# Design review: a minibinder against CheW

A protein surface built largely of β-strands poses a mixed chemical problem. At this site, leucine, isoleucine and valine side chains lay among arginines, glutamates and exposed backbone groups, so a binder had to cover nonpolar surface without stranding polar groups away from water. The target was the purine-binding chemotaxis protein CheW from a Leptospiraceae bacterium, and the starting design was a helical minibinder of 67 residues.

Target sequence: MREIAEETTPSESIAEETQFLSFLISNEVFGVDLLRVHEILRLVYVTRIPNVDESIIGVVNLRGEIIPVVDLKKKFEQGFTSITPTARFIVTEIGTKRVGILVEEVRQVIKIRKDSISEITDSLSSNFNNLVGHVGRNEGRLVLLIELSKIIQLEE

Starting binder sequence: MDELLRQFEEAIRLMREAGDDELKERAERLLESFQDFLEEGDDDPEMYGVYPAFFELLVERFRERHQ

Predicted structure:
């Protein structure tokens, strides 16, 4: 894994860092593993699909590939994401498939030490419909780490 | 900015020479997305930091695979 120039310190500093793309939903900071991110898009027209879960707002045609788009705020049962200039689709890879995730605002790429990532408590997880599997801290701030495999029921 | 784009293109060239089609394609899509972002004159300041950080990650992955 990576060349770590700062690996001259005790074993705790040897702990690997994972990079996340941070984003906002309802003023909470979430993260998704940056290695799973394929690209970030401004909002484009989404072709609606009848008879699917409401959080699946449709599909987009991305260079010939049909990609379903999920409204993550709706997945949390917190209403639909408002269409604003800062809203983005984060195209992610889940197993062999790509899924677009609608978020309110993309923030920074952040680094979180693996030893500062812990499993989310059951009570906190229920607030986000069990779609957040872990919690990390970056510069003293809580970051809710999305479990991508739970967003779409796919065999990954 | 021009220097970052040059570094992007150089990294893609190295990925192609190494035969790493997966990383090359990821880097090409990232470059395309970045160029589109720059051409639109987007006023979202957070995105200016996202692209370089994402690029650095792909380069680090490439170096790890191909020392």
């Amino acid at each position: 894994m990576r060349e770590i120039a700062e690996e001259t310190t005790p074993s705790e500093s040897i702990a690997e860092e994972t990079q996340f793309l941070s984003f906002l939903i309802s003023n909470e900071v979430f993260g998704v593993d940056l290695l799973r991110v394929h690209e970030i898009l401004r909002l484009v027209y989404v072709t609606r699909i009848p008879n699917v879960d409401e959080s699946i707002i449709g599909v987009v045609n991305l260079r010939g590939e049909i990609i379903p788009v999920v409204d993550l705020k709706k997945k949390f049962e917190q209403g639909f994401t408002s269409i604003t200039p800062t809203a983005r689709f984060i195209v992610t890879e889940i197993g062999t498939k790509r899924v677009g995730i609608l978020v309110e605002e993309v923030r920074q790429v952040i680094k979180i030490r693996k030893d500062s990532i812990s499993e989310i408590t059951d009570s906190l997880s229920s607030n986000f419909n069990n779609l957040v599997g872990h919690v990390g801290r970056n510069e003293g701030r809580l970051v809710l780490l999305i479990e991508l495999s739970k967003i779409i029921q796919l065999e990954e | 900015m021009d220097e970052l784009l040059r570094q992007f293109e150089e990294a893609i060239r190295l990925m192609r020479e190494a035969g790493d089609d997966e990383l090359k394609e990821r880097a090409e899509r990232l470059l395309e997305s970045f160029q589109d972002f720059l051409e639109e004159g987007d006023d979202d300041p957070e995105m200016y930091g996202v692209y370089p950080a994402f690029f650095e990650l792909l380069v680090e992955r490439f170096r790890e695979r191909h020392q």

All structures and outcomes below came from computational prediction, and none was measured. Each step made one or two replacements in the parent, meaning the best design up to that point.

## Step 1: D42F

With D42F, the binder was predicted to hold the target more loosely. The replacement exchanged a small, acidic loop residue for a large aromatic one. Neither the starting design nor the variant could be placed reliably on CheW, so there were no contacts to explain the decline. The starting design remained the parent.

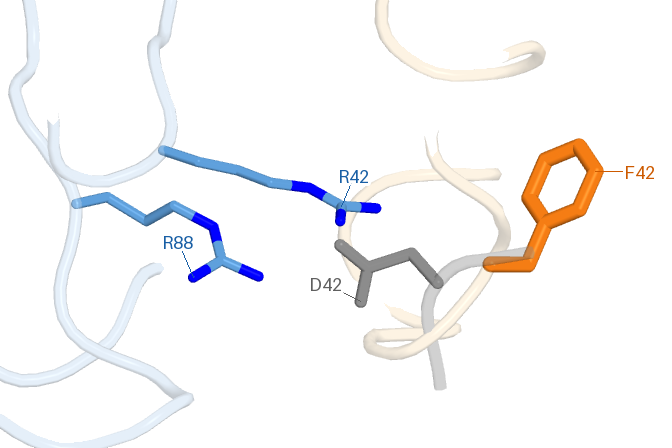
D42F, with the old side chain in gray, the new one in orange, and target residues Arg42 and Arg88 in blue. Throughout, dashed lines are the polar contacts of just the one model drawn; only those that persist from model to model count as bonds in the text.

## Step 2: Y51F and L57N

The pair Y51F and L57N, both in helix 3, brought a large predicted gain in affinity. The binder now took up a well-defined position on the target. Its Asn57 donated or accepted a hydrogen bond with target Gln19 and rested against both Gln19 and Leu34, while its Phe51 only grazed target Ile40.

An amide can pair with glutamine in a way that leucine cannot, and removing the tyrosine hydroxyl may have made the ring easier to accommodate beside isoleucine. Neither replacement was tried alone, so the credit could not be divided. Both were carried forward.

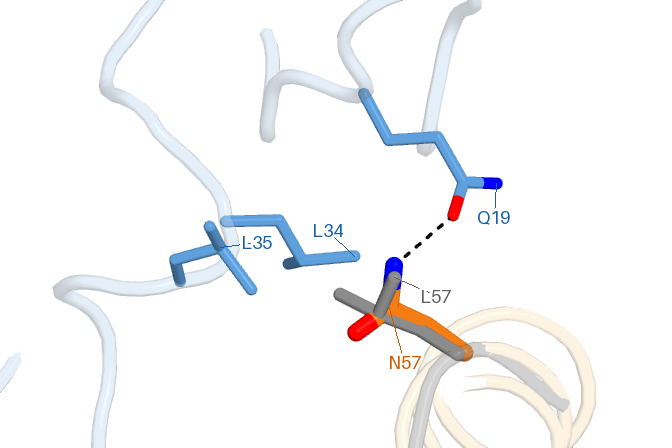
L57N with target residues Gln19, Leu34 and Leu35.

## Step 3: V50A

Next came V50A, which greatly worsened modelled binding. In the parent, Val50 of helix 3 lay against target Gln108. With alanine there, the binder no longer had a dependable placement. The two lost methyl groups probably helped seat the helix against the target strand. Valine was retained.

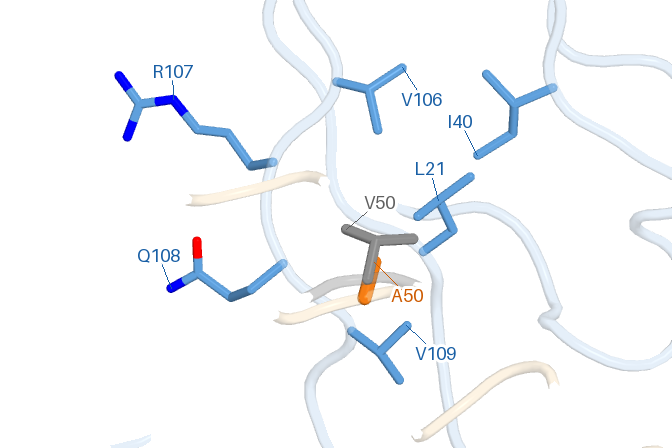
V50A with target residues Leu21, Ile40, Val106, Arg107, Gln108 and Val109.

## Step 4: F54I

F54I in the binder was expected to leave affinity essentially intact. Phe54, in helix 3, had covered target Leu34 and Val37, whereas isoleucine reached only Leu34. Elsewhere, binder Arg26 lost its hydrogen bond to the backbone of target Leu35, and binder Arg29 left target Glu39 and Arg63 for a salt bridge with Glu65.

A branched hydrophobic side chain apparently could stand in for the ring, although the new salt bridge may have offset some losses. The parent kept Phe54.

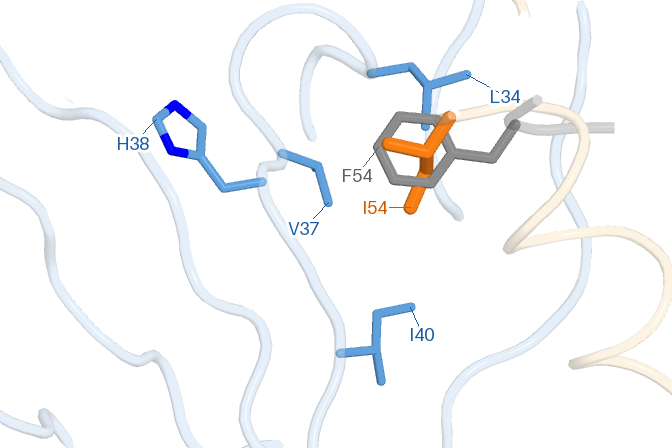
F54I with target residues Leu34, Val37, His38 and Ile40.

## Step 5: E46R

E46R moved predicted binding up relative to the parent. Glu46, near the start of helix 3, had lain along target Arg107 and formed a salt bridge with it. Arginine kept contact with Arg107 but also reached target Glu105, which became its salt-bridge partner.

The longer side chain thus engaged two residues on the same strand, which seemed to outweigh the cost of bringing a positive charge close to Arg107. E46R joined the parent.

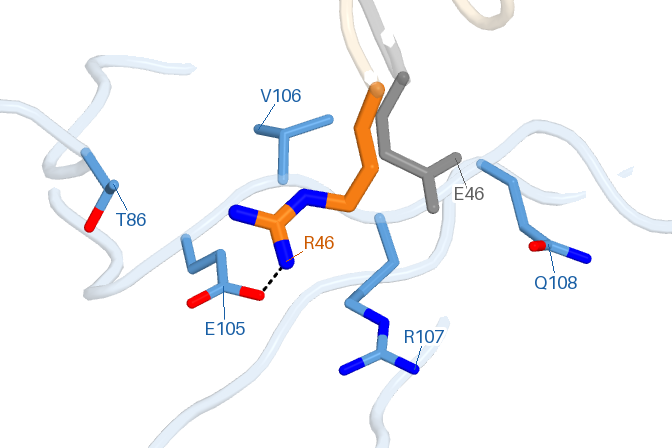
E46R with target residues Thr86, Glu105, Val106, Arg107 and Gln108.

## Step 6: E40I and D42P

The computed effect of E40I with D42P was a sharp reduction in target engagement. Isoleucine at position 40, in helix 2, leaned on target Arg42 as glutamate had. In the following loop, binder Asp42 had formed salt bridges with target Arg42 and Arg88, while proline made no lasting contact.

Binder Asp36 and Asp44 also lost their bridges to Arg42 and Arg88 respectively, though binder Asp43 gained one to Arg88. Proline removes the charge and restricts the backbone, making it the likelier cause, but the pair did not isolate it. Both were dropped.

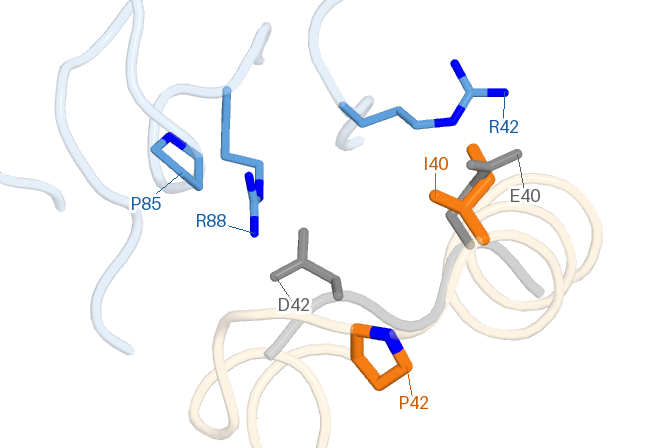
D42P and E40I with target residues Arg42, Pro85 and Arg88.

## Step 7: D36Q and E60L

With D36Q and E60L, the binder was predicted to bind less tightly. Asp36 in helix 2 had formed a salt bridge with target Arg42, which the neutral glutamine merely brushed, and binder Glu40 took over the pairing. In helix 3, Glu60 had made glancing contact with target Gln19, and leucine made no consistent contact at all.

Each replacement removed a negative charge, and either could have contributed to the decline. Neither was kept.

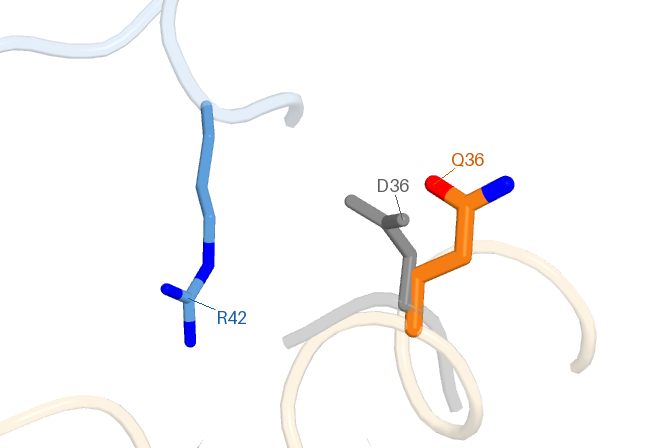
D36Q with target residue Arg42.

## Step 8: M47L

M47L brought a large predicted loss of affinity. Met47 of helix 3 had spanned target Ile40 and Val106, but leucine touched only Val106. The salt bridge from binder Asp36 to target Arg42 also disappeared.

Both side chains are hydrophobic, so the difference probably lay in shape: methionine is unbranched and flexible, and can extend where leucine cannot. Met47 stayed.

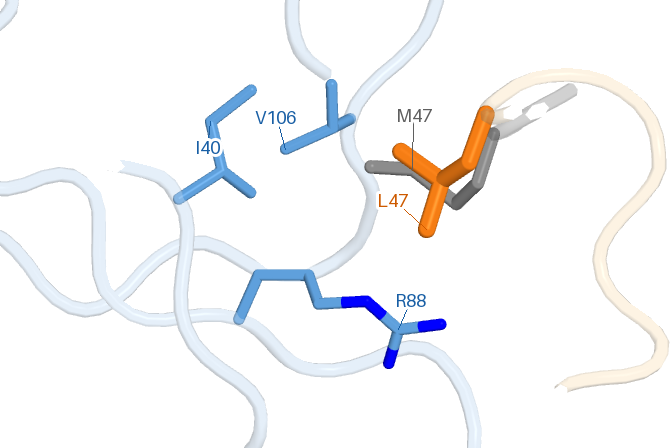
M47L with target residues Ile40, Arg88 and Val106.

## Step 9: L14A

L14A followed, and it left modelled binding about where it was. Position 14 lay in helix 1, and neither leucine nor alanine made persistent contact with CheW. That distance from the interface plausibly explained the tolerance, though the result did not establish whether the binder's own stability was affected. The parent was unchanged.

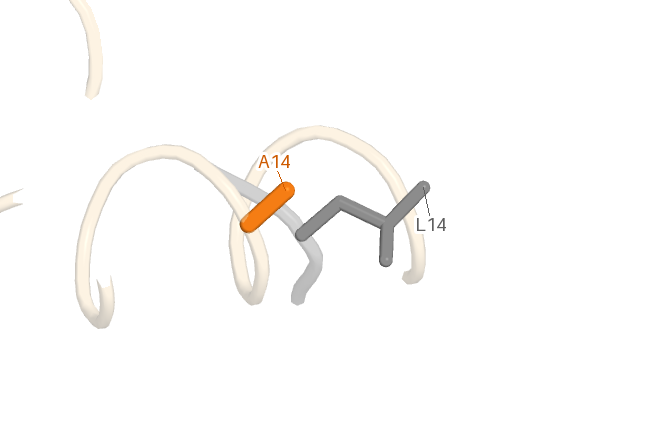
L14A, with no target residue near enough to be drawn.

## Step 10: E64A

E64A in the binder was expected to make no appreciable difference to affinity. Glu64 sat near the end of helix 3 without a regular partner on the target, and alanine found none either. This particular negative charge appeared dispensable, but removing it offered no advantage, and the replacement was not adopted.

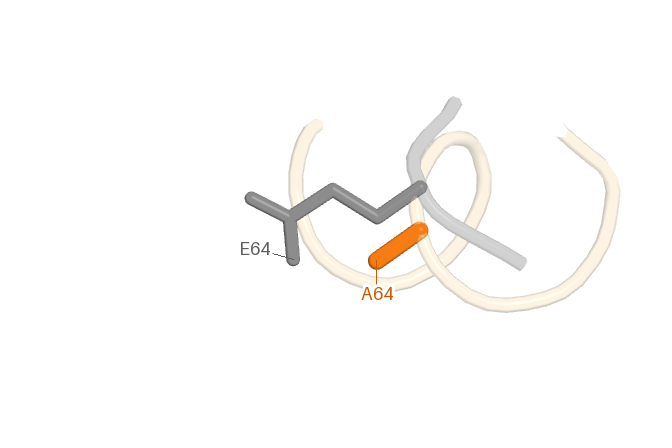
E64A, with no target residue close enough to appear.

## Step 11: E60L and R61Y

E60L and R61Y together moved predicted binding down relative to the parent. At these adjacent helix 3 positions, leucine again gave up the faint contact with target Gln19, while tyrosine lay against target Leu35 as arginine had.

An aromatic ring is a reasonable neighbor for leucine, but it gained no new partner here. Such modest contact changes did not explain the loss or identify which replacement caused it. Both were set aside.

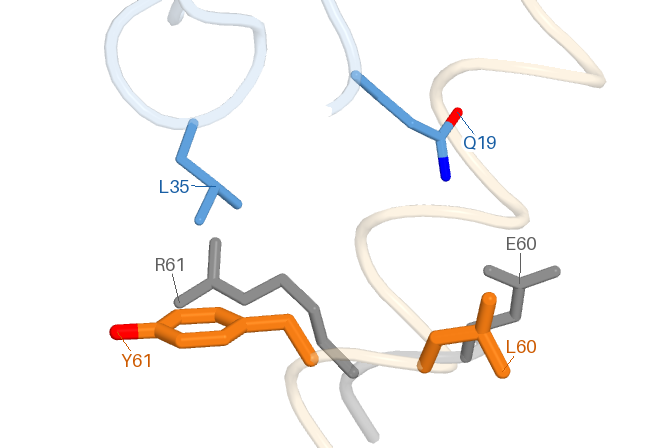
R61Y and E60L with target residues Gln19 and Leu35.

## Step 12: S33A and E40Q

The computed effect of S33A with E40Q was much weaker engagement of the target. In the parent's helix 2, Ser33 had hydrogen-bonded to the backbone of target Ile40, and Glu40 had rested on target Arg42. The variant could not be positioned with confidence.

Alanine lacks the hydroxyl needed for that backbone bond, which may have helped fix the helix in register. A contribution from E40Q could not be excluded. Neither replacement went forward.

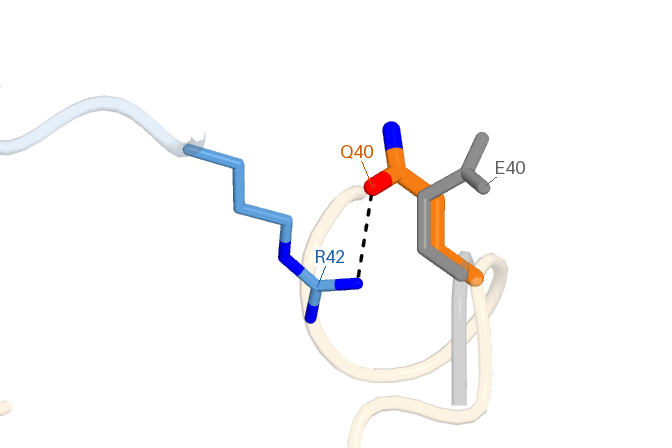
E40Q with target residue Arg42.

## Step 13: R29K and A53K

With R29K and A53K, the binder was predicted to hold the target far more loosely. Arg29 in helix 2 had lain across target Glu39 and Arg63, despite sharing the latter's charge. Ala53 in helix 3 had fitted against target Val109. After the replacements, no reliable binding arrangement emerged.

Lysine preserved the charge at position 29, but at position 53 it put a long, charged chain where a methyl group had met a nonpolar surface. That looked the more disruptive change, although it was not tested alone. The parent stood.

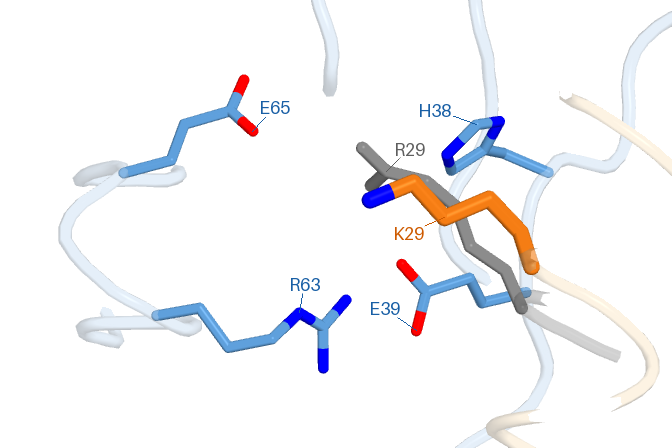
R29K with target residues His38, Glu39, Arg63 and Glu65.

## Step 14: E60K

E60K brought a predicted loss of affinity. Lysine did not keep the light touch of Glu60 on target Gln19, and binder Asp36, on the neighboring helix, lost its salt bridge to target Arg42.

Both earlier variants lacking Glu60 had also declined, and here the position was isolated. So marginal a contact hardly explained the result, and a longer-range benefit from the negative charge was one possibility. Glu60 was retained.

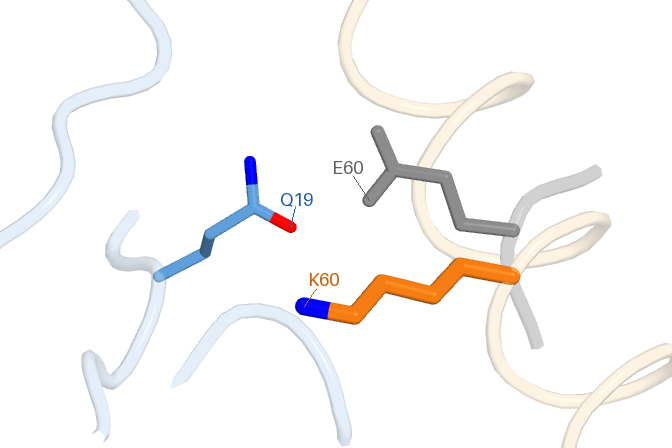
E60K with target residue Gln19.

## Step 15: E40A

Then came E40A, which improved modelled binding. Alanine, at the end of helix 2, still met target Arg42 as glutamate had. Two other contacts with that arginine vanished: a backbone hydrogen bond from binder Phe37, and packing by binder Asp42.

These losses did not account for an improvement. Alanine favors helices, and it may also have eased repulsion among the binder's many nearby acidic residues. Isoleucine and glutamine had removed the same charge, but only alongside other replacements that could have masked a benefit. E40A was carried forward.

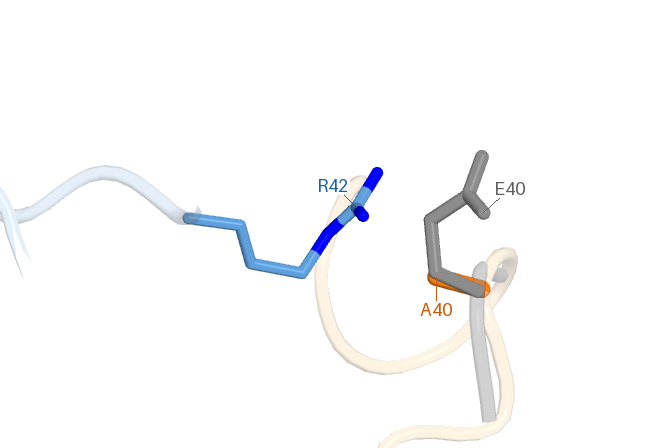
E40A with target residue Arg42.

## Step 16: V50A and F54I

V50A and F54I in the binder were expected to lower affinity substantially. Val50 had pressed against target Val106 and Gln108, whereas alanine only skimmed Leu21, Ile40 and Val109. Ile54 retained the phenylalanine's contacts with target Leu34, Val37 and Ile40.

Binder Arg29 again moved from target Glu39 and Arg63 to Glu65, binder Glu32 settled against Arg63, and binder Asn57 regained a hydrogen bond to target Gln19. Since V50A alone had been very damaging and F54I alone neutral, losing valine was the probable cause. Neither was kept.

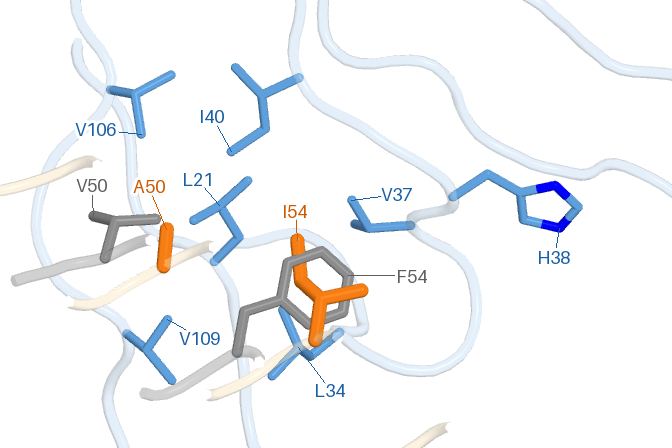
F54I and V50A with target residues Leu21, Leu34, Val37, Ile40, Val106 and Val109.

## Step 17: E32D and F54I

E32D and F54I left predicted binding roughly level with the parent. Glu32 in helix 2 had formed a salt bridge with target Arg63, which the shorter aspartate scarcely reached. Ile54 kept target Leu34 and Ile40 but lost Val37, and binder Arg29 stopped packing against Arg63.

New contacts may have compensated: binder Phe37 met target Ile40, binder Val50 met target Leu21, and binder Asn57 hydrogen-bonded to target Gln19. The parent was not replaced.

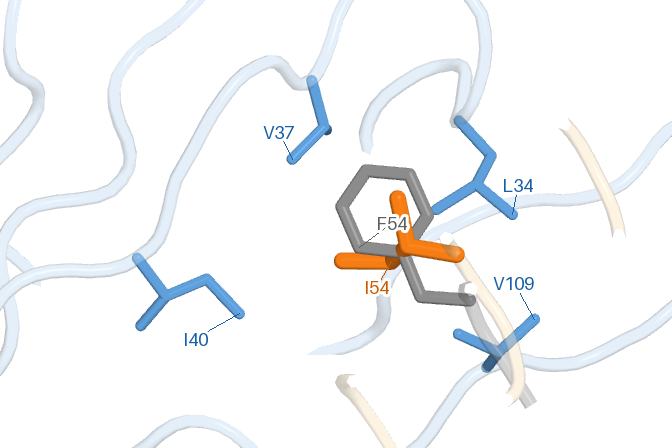
F54I with target residues Leu34, Val37, Ile40 and Val109.

## Step 18: M15F and E32D

The computed effect of M15F with E32D was reduced target engagement. Position 15, in helix 1, had no sustained contact with CheW before or after, and this time Asp32 preserved the salt bridge to target Arg63. Binder Val50 again gained contact with target Leu21, and binder Asn57 its hydrogen bond to target Gln19.

The contacts therefore gave no reason for the decline. A rigid ring at position 15 might have disturbed packing between the binder's helices, but this was not isolated. Both replacements were discarded.

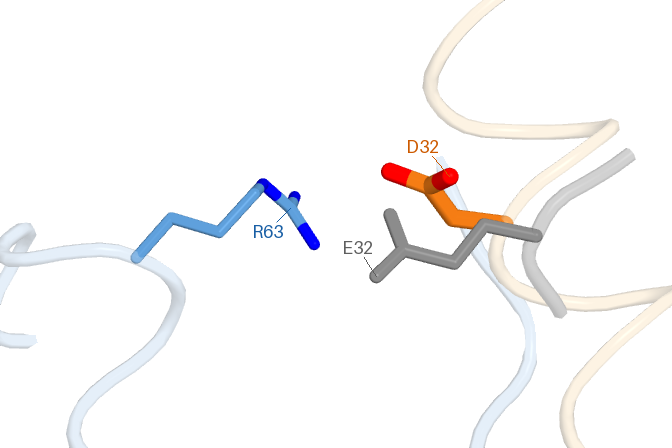
E32D with target residue Arg63.

## The resulting design

The best design was the one from step 15, carrying E40A, E46R, Y51F and L57N. Its predicted binding was far better than that of the start, and its interface was modelled with confidence.

Final binder sequence: MDELLRQFEEAIRLMREAGDDELKERAERLLESFQDFLEAGDDDPRMYGVFPAFFENLVERFRERHQ

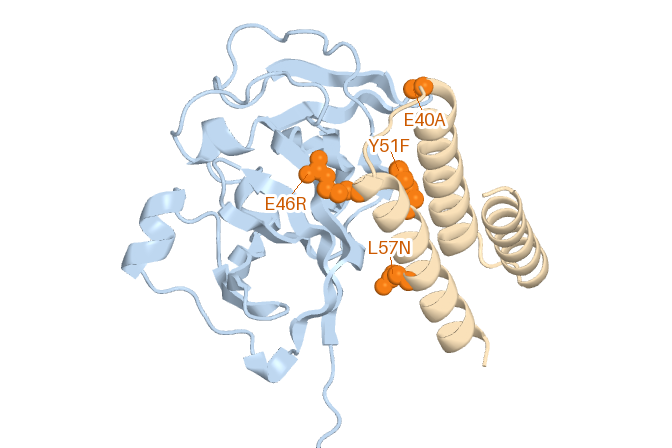
The final complex, with the target in pale blue, the binder in pale orange, and side chains that differ from the start as orange spheres.

## What the predictions favored at this site

The predictions favored a closely fitted nonpolar face on helix 3. Binder Met47, Val50, Phe51, Ala53 and Phe54 together covered target Leu34, Val37, Ile40, Val106, Gln108 and Val109. The clearest preferences were for methionine over leucine at position 47 and valine over alanine at 50, while position 54 accepted either phenylalanine or isoleucine. Toward the ends of this face, the predictions preferred arginine at 46, paired with target Glu105, and asparagine at 57, beside target Gln19, although Asn57 shared its credit with Phe51.

Helix 2 and the following loop supplied most of the polar contacts. Binder Arg26 hydrogen-bonded to the target backbone at Leu35 and Val37, and binder Ser33 did so at Ile40. Acidic residues met the target's arginines, with Glu32 at Arg63 and both Asp42 and Asp44 at Arg88, while binder Phe37 lay over target Leu41, Arg42 and Arg88. Opposite charge was not always preferred, since alanine at binder position 40 did better than glutamate beside target Arg42.

On the evidence of single replacements, the predictions argued against shrinking Val50, exchanging Met47 for leucine, or reversing the charge of Glu60. More tentatively, because these changes came in pairs, they favored keeping a small residue at 53, a hydroxyl at 33, and an acidic loop without proline at 42.